Reshaping a nanobody against the tellurite resistance protein TerB

The target was TerB from Cytophagales, possibly a single domain of the protein: MLDFQKKKQLGILVKIAMVDDEFADEERATIAKISSRYGATPQELEEIINSPTINESLAPMTMVEKMNFMMDCMLVILADNMVTSSEEYFARQIAGKLGFRQEVIAFLIENKEVERDQMRELMIPYLIPGH

The starting binder was a nanobody of 118 residues: EVQLQESGGGLVQAGGSLRLSCAASGSIPSNNVMGWYRQAPGKQREVVAVIFPDGSTYYVDSVKGRFTISRDNAKNTVYLQMNSLKPEDTAVYYCNVIFPGPRPRAEWGKGTLVTVSS

Folding the sequences together gives this model.
Amino acid sequence: MLDFQKKKQLGILVKIAMVDDEFADEERATIAKISSRYGATPQELEEIINSPTINESLAPMTMVEKMNFMMDCMLVILADNMVTSSEEYFARQIAGKLGFRQEVIAFLIENKEVERDQMRELMIPYLIPGH
Amino acid sequence: EVQLQESGGGLVQAGGSLRLSCAASGSIPSNNVMGWYRQAPGKQREVVAVIFPDGSTYYVDSVKGRFTISRDNAKNTVYLQMNSLKPEDTAVYYCNVIFPGPRPRAEWGKGTLVTVSS
């Protein structure tokens, strides 16, 4: 079962996948994997897909939580190995709200093959101090 | 090639203090990011503190107010002042340097053991 913060995060991931009004199979499969890692039931995921959040704010996140969530956003965006300009724009807005320089998005796209634990370390220079 | 060497680890009683140092040798590009990480037995390595080229810092919540990261750019050395130590701070502490850019990389030290006894 999802805690409140993970529900909000999953809702944002779904919103990313639906930014161009199309929920592709690759994005849906990726979100299902992430939701399972978050501890979501299939019913909880279905509820979130059917009622995506609007203007939902996240509680303060630790540095590691911010990096993990940013990486999950990018997994959804890169699910079919194609990035739309709408997805990239939305990702940059999320990066800014999480306290990353927007250049982190290009970095994550160009380095998508890097292992998750290593990527978390390499993202650190893109953090904006004081967030 | 950059090599990092930690020092200052050891055994200390709870409530005590230690100061870790990490000197980087070799040619280091400017605008690097240095940090301290720790790994307790059976756990993943976690970030403890990071210091940016402009002097700004980040800390994991569990050490805020107790640990202070600083750097001496002339010596390419990063420090971690660890006060009010707790048994849960027991870990191998690693320093690193991260070179930002389109192909960023990290260089790691070999680690120094800090043991905090109750």

The site lay mainly on the target's helical residues Met63, Phe107, Asn111, Glu121, Leu122, Ile124, Pro125 and Tyr126, along with Pro129 in a loop. The nanobody met this largely nonpolar surface with its three binding loops, CDR1 to CDR3, and part of its framework. Its residues are numbered sequentially, not by an antibody scheme. All structures and changes in binding described here were computed, not measured. Each step modified the best design so far, called the current lead, and was compared with it.

The first step was P104N in CDR3, where the binder's Pro104 rested against the target's Phe107 and Leu122. The variant was predicted to bind worse. Asparagine kept the Phe107 contact but exchanged packing on Leu122 for a hydrogen bond to its backbone, probably a poor return for placing a polar group in a greasy patch.

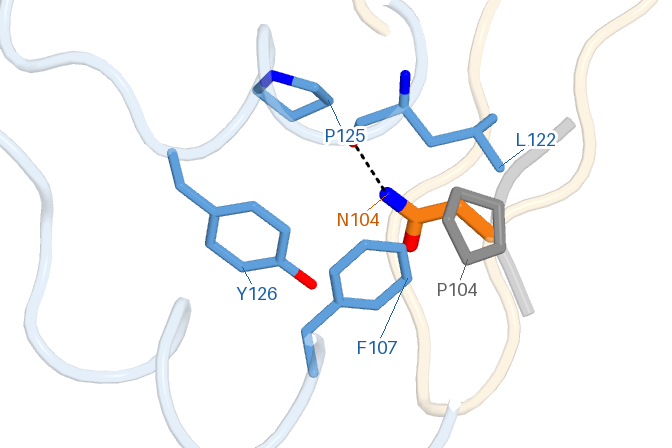
P104N near the target's Phe107, Leu122, Pro125 and Tyr126, with the old side chain gray, the new one orange and target residues blue. Here and below, any dashes link polar atoms that lie close in one sampled model; the discussion ignores those that don't recur across predictions.

I98R replaced a CDR3 isoleucine that lay on the target's Ile124 and Pro125. It ranked far lower, and the complex could no longer be modelled with confidence. A long, charged side chain was presumably hard to accommodate against these nonpolar residues.

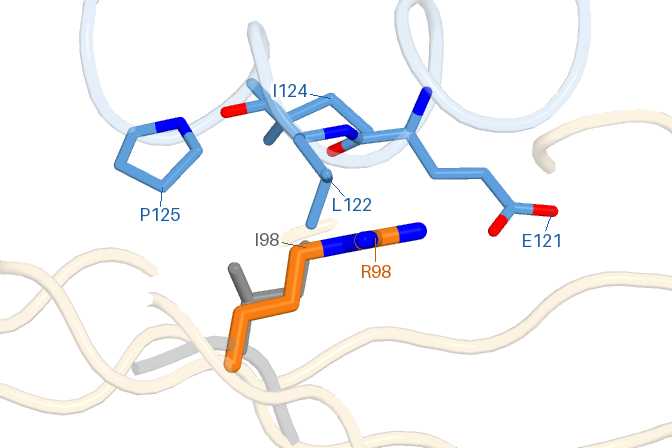
I98R, laid onto the earlier design's pose, near the target's Glu121, Leu122, Ile124 and Pro125.

I98L changed the same contact with Ile124 and Pro125, and scored level with the current lead. Leucine touched both target residues, suggesting that the position of the side chain's branch mattered little. Isoleucine stayed.

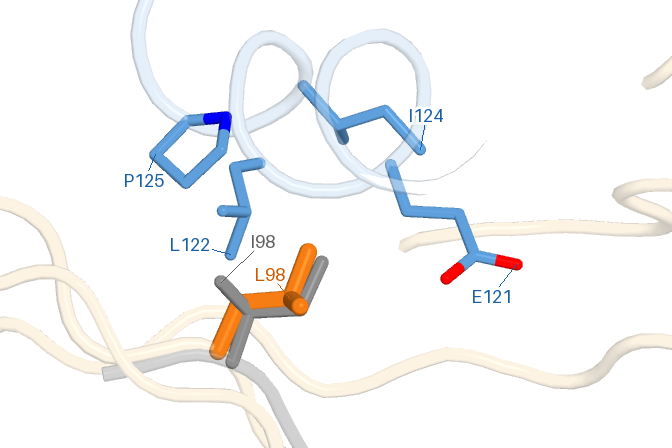
I98L near the target's Glu121, Leu122, Ile124 and Pro125.

I98V shortened that isoleucine by one carbon. Predicted binding was about the same, and the substitution was not kept. Valine held on to the target's Pro125 and touched Leu122 instead of Ile124, so the position seemed to need aliphatic character more than an exact shape.

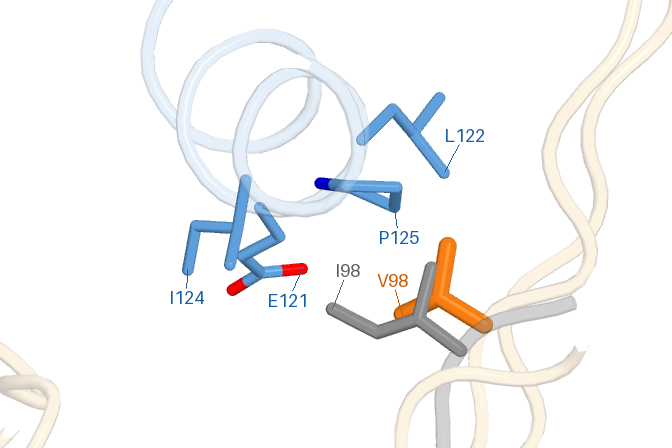
I98V near the target's Glu121, Leu122, Ile124 and Pro125.

Next came P102R, at a CDR3 proline whose backbone formed a hydrogen bond with the target's Asn111. The ranking hardly moved, and proline remained. Arginine found no lasting partner on the target, which suggested that the lost bond had contributed little.

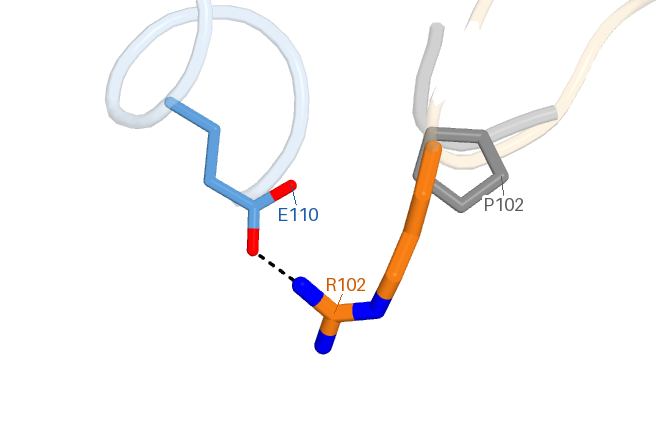
P102R near the target's Glu110.

Y58F/G101L altered two loops at once. The binder's Tyr58 in CDR2 lay against the target's Met63, while the backbone of Gly101 in CDR3 hydrogen-bonded to the target's Tyr126. Together the substitutions were expected to hurt. Phe58 reached Leu127 and Pro129 as well as Met63, and Leu101 packed on Tyr126 without the hydrogen bond. The binder's Pro104 also gained Tyr126 and lost Leu122. A disturbed CDR3 may have outweighed the added packing, but neither substitution could be blamed alone.

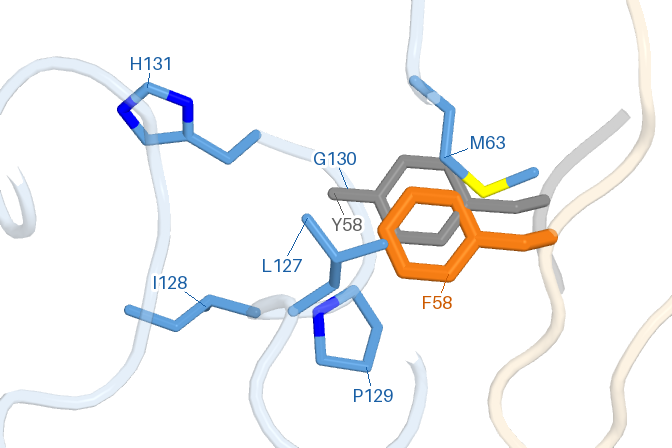
Y58F near the target's Met63, Leu127, Ile128, Pro129, Gly130 and His131.

Y58A removed the tyrosine ring that lay on the target's Met63. This design was predicted to bind better and became the current lead. Alanine still touched Met63, so the contacts did not explain the gain. Perhaps the bulky, rigid ring had fitted awkwardly.

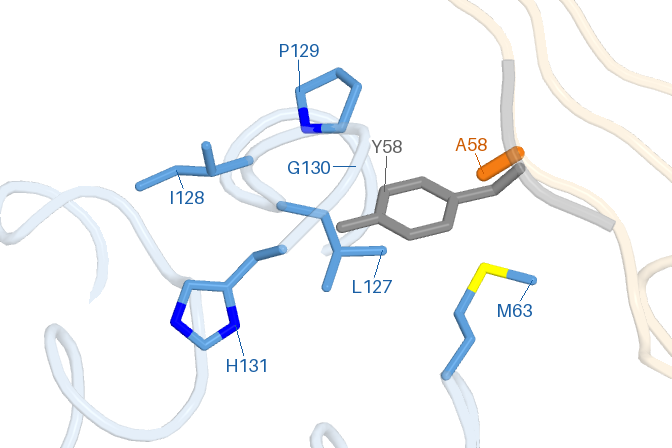
Y58A near the target's Met63, Leu127, Ile128, Pro129, Gly130 and His131.

R105Y exchanged a CDR3 arginine that only grazed the target's Leu122. It scored neither above nor below the current lead and was set aside. Tyrosine made equally faint contact, as might be expected at the edge of an interface.

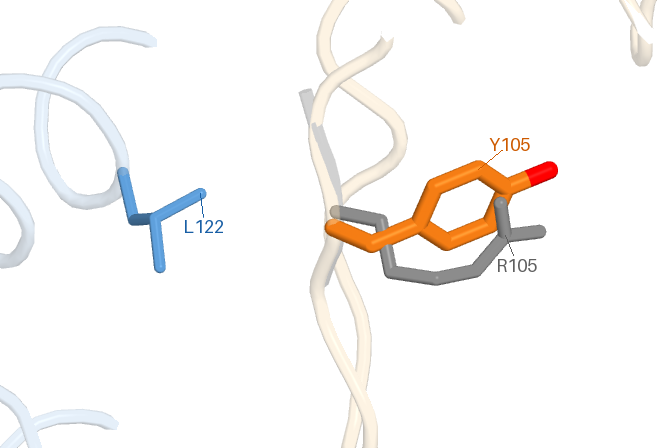
R105Y near the target's Leu122.

F52W enlarged a CDR2 ring that by then lay across the target's Ile124, Pro125, Leu127 and Pro129. The variant ranked higher and was carried forward. Tryptophan packed against Ile124, Leu127 and Pro129 and formed a hydrogen bond to the backbone of Pro125. Its ring NH, which phenylalanine lacks, probably let it add a polar anchor while still covering the nonpolar surface.

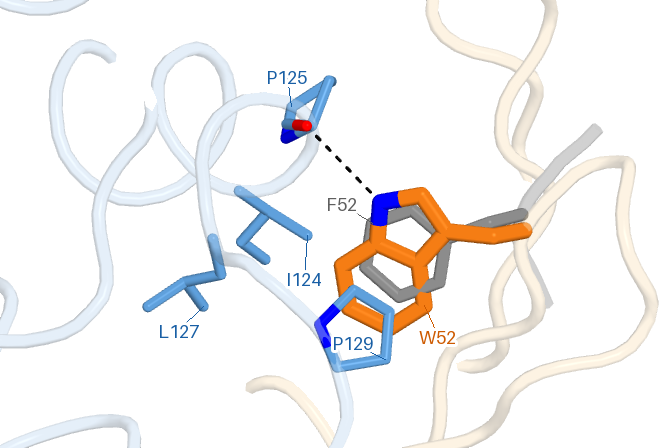
F52W near the target's Ile124, Pro125, Leu127 and Pro129.

R105P returned to the arginine that brushed the target's Leu122. Predicted binding was worse. Proline did pack on Leu122, but the binder's Pro104 lost both Phe107 and Leu122, and Trp52 lost its hydrogen bond. Since tyrosine had been tolerated here, the likely cause was proline's restriction of the backbone, which could have shifted CDR3 and the way the binder sat.

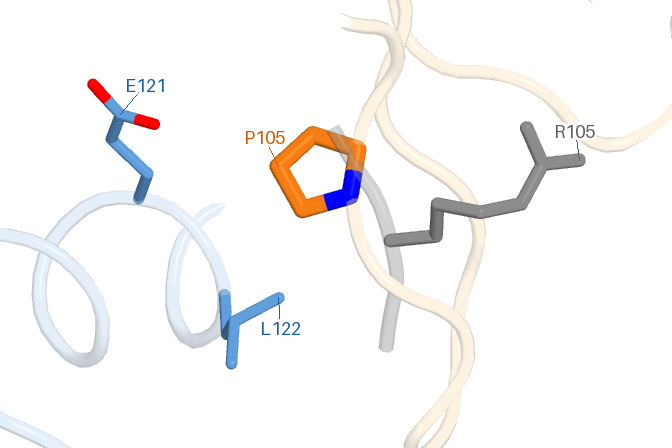
R105P, with the old binder laid onto the new pose, near the target's Glu121 and Leu122.

P104V replaced the proline that now contacted the target's Phe107, Asn111 and Leu122. It ranked about the same and was not adopted. Valine retained Phe107 and Leu122, and the binder's framework Tyr37 picked up the target's Glu121. Taken with the asparagine result, this suggested that a compact nonpolar side chain mattered more than the proline ring itself.

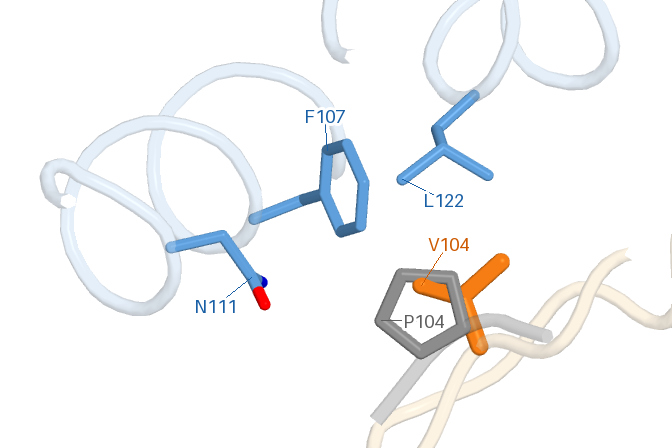
P104V near the target's Phe107, Asn111 and Leu122.

S56G removed a small CDR2 side chain that rested on the target's Pro129. The change was expected neither to help nor to hurt, and serine was retained. Glycine only skimmed Pro129, so that contact appeared to be worth little.

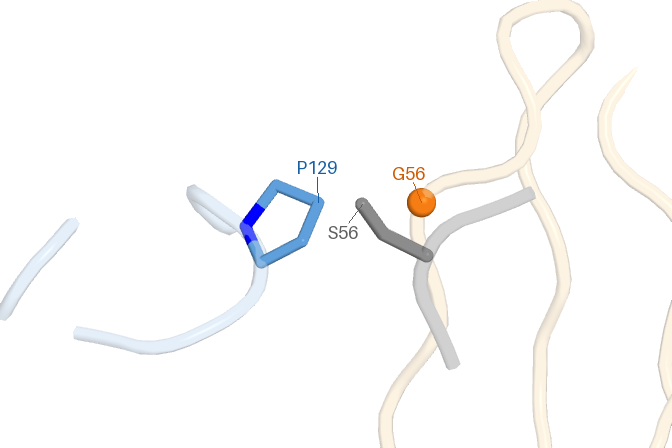
S56G near the target's Pro129.

S56Y put a large ring in place of the same serine beside Pro129. It scored below the current lead. Tyrosine touched the target's Pro129 and Gly130, and the binder's Tyr37 gained Glu121, but Trp52 lost its hydrogen bond to Pro125. The extra bulk may have nudged CDR2 away from a more valuable interaction.

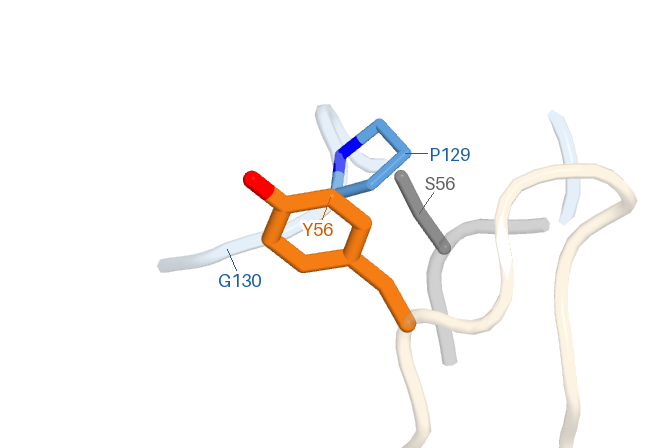
S56Y near the target's Pro129 and Gly130.

P102N revisited the proline whose backbone bonded to the target's Asn111. Predicted binding was essentially unchanged, so the current lead stood. Like arginine, asparagine made no persistent contact, further evidence that this position carried little of the interface.

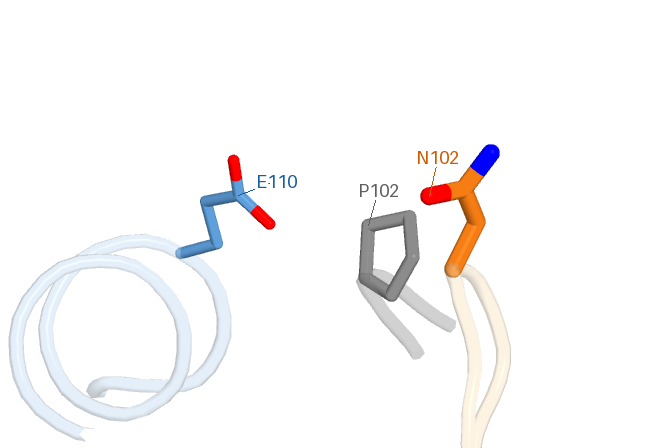
P102N near the target's Glu110.

Y59R changed a CDR2 tyrosine that was only just in contact with the target's Met63. The variant ranked alongside the current lead and was not kept. Arginine was just as marginal, and the binder's Tyr37 lost its packing on the target's Ile124 at no apparent cost.

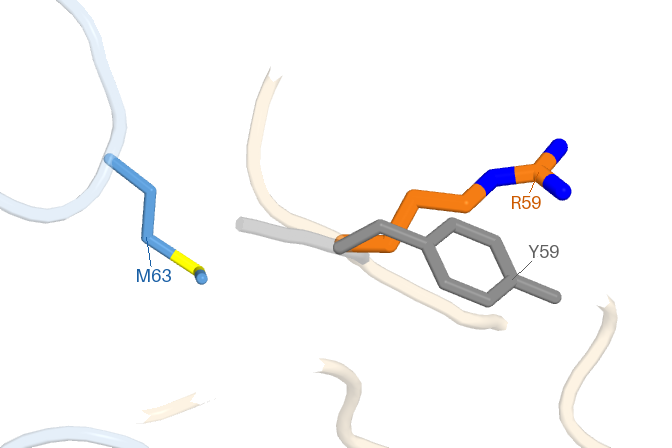
Y59R near the target's Met63.

T57S/A58M changed two neighbours in CDR2: Thr57, which had no stable contact with the target, and Ala58, which touched the target's Met63. The pair was predicted to bind better and became the current lead. Ser57 came lightly against Pro129, Met58 spanned Met63, Leu127 and Pro129, and the binder's Ile98 gained Leu122. Flexible methionine may have filled this space more comfortably than an aromatic ring, though the gain could be assigned only to the two substitutions together.

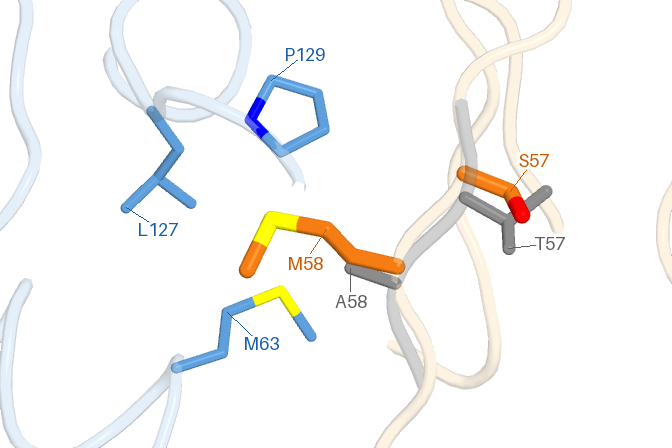
T57S/A58M near the target's Met63, Leu127 and Pro129.

That design was the best overall. It differed from the start by F52W/T57S/Y58M, ranked far higher, and had a confidently modelled interface. Its sequence was: EVQLQESGGGLVQAGGSLRLSCAASGSIPSNNVMGWYRQAPGKQREVVAVIWPDGSSMYVDSVKGRFTISRDNAKNTVYLQMNSLKPEDTAVYYCNVIFPGPRPRAEWGKGTLVTVSS

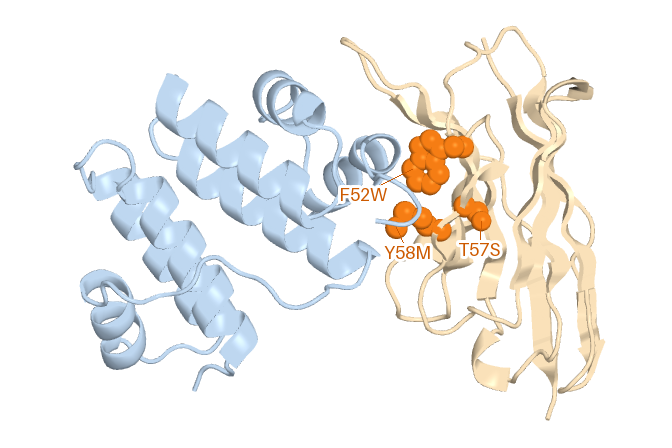
The whole final complex, with the target pale blue, the binder pale orange and the side chains that differ from the start as orange spheres.

The predictions favored a binder that covered the target's nonpolar stretch from Leu122 to Pro129, together with Met63 and Phe107. In CDR2, this meant tryptophan at 52, packing broadly and bonding to the backbone of the target's Pro125, and a small residue at 56. At 58, alanine was preferred to tyrosine, and methionine paired with Ser57 ranked higher still. In CDR3, position 98 suited an aliphatic side chain and 104 a compact nonpolar one, while 102, like 59 in CDR2, tolerated the changes tried.

Untested positions completed the final modelled interface. The binder's Val33 and Pro100 lay on the target's Pro125, Val47 on Met63 and Val50 on Ile124, while Trp108 packed on Glu121 and Arg45 formed a salt bridge with it. The predictions argued against arginine at 98, asparagine at 104, proline at 105, a bulky ring at 56 and the pair Y58F/G101L. New contacts tended not to pay when they came at the expense of the Trp52 hydrogen bond or the packing of the binder's Pro104.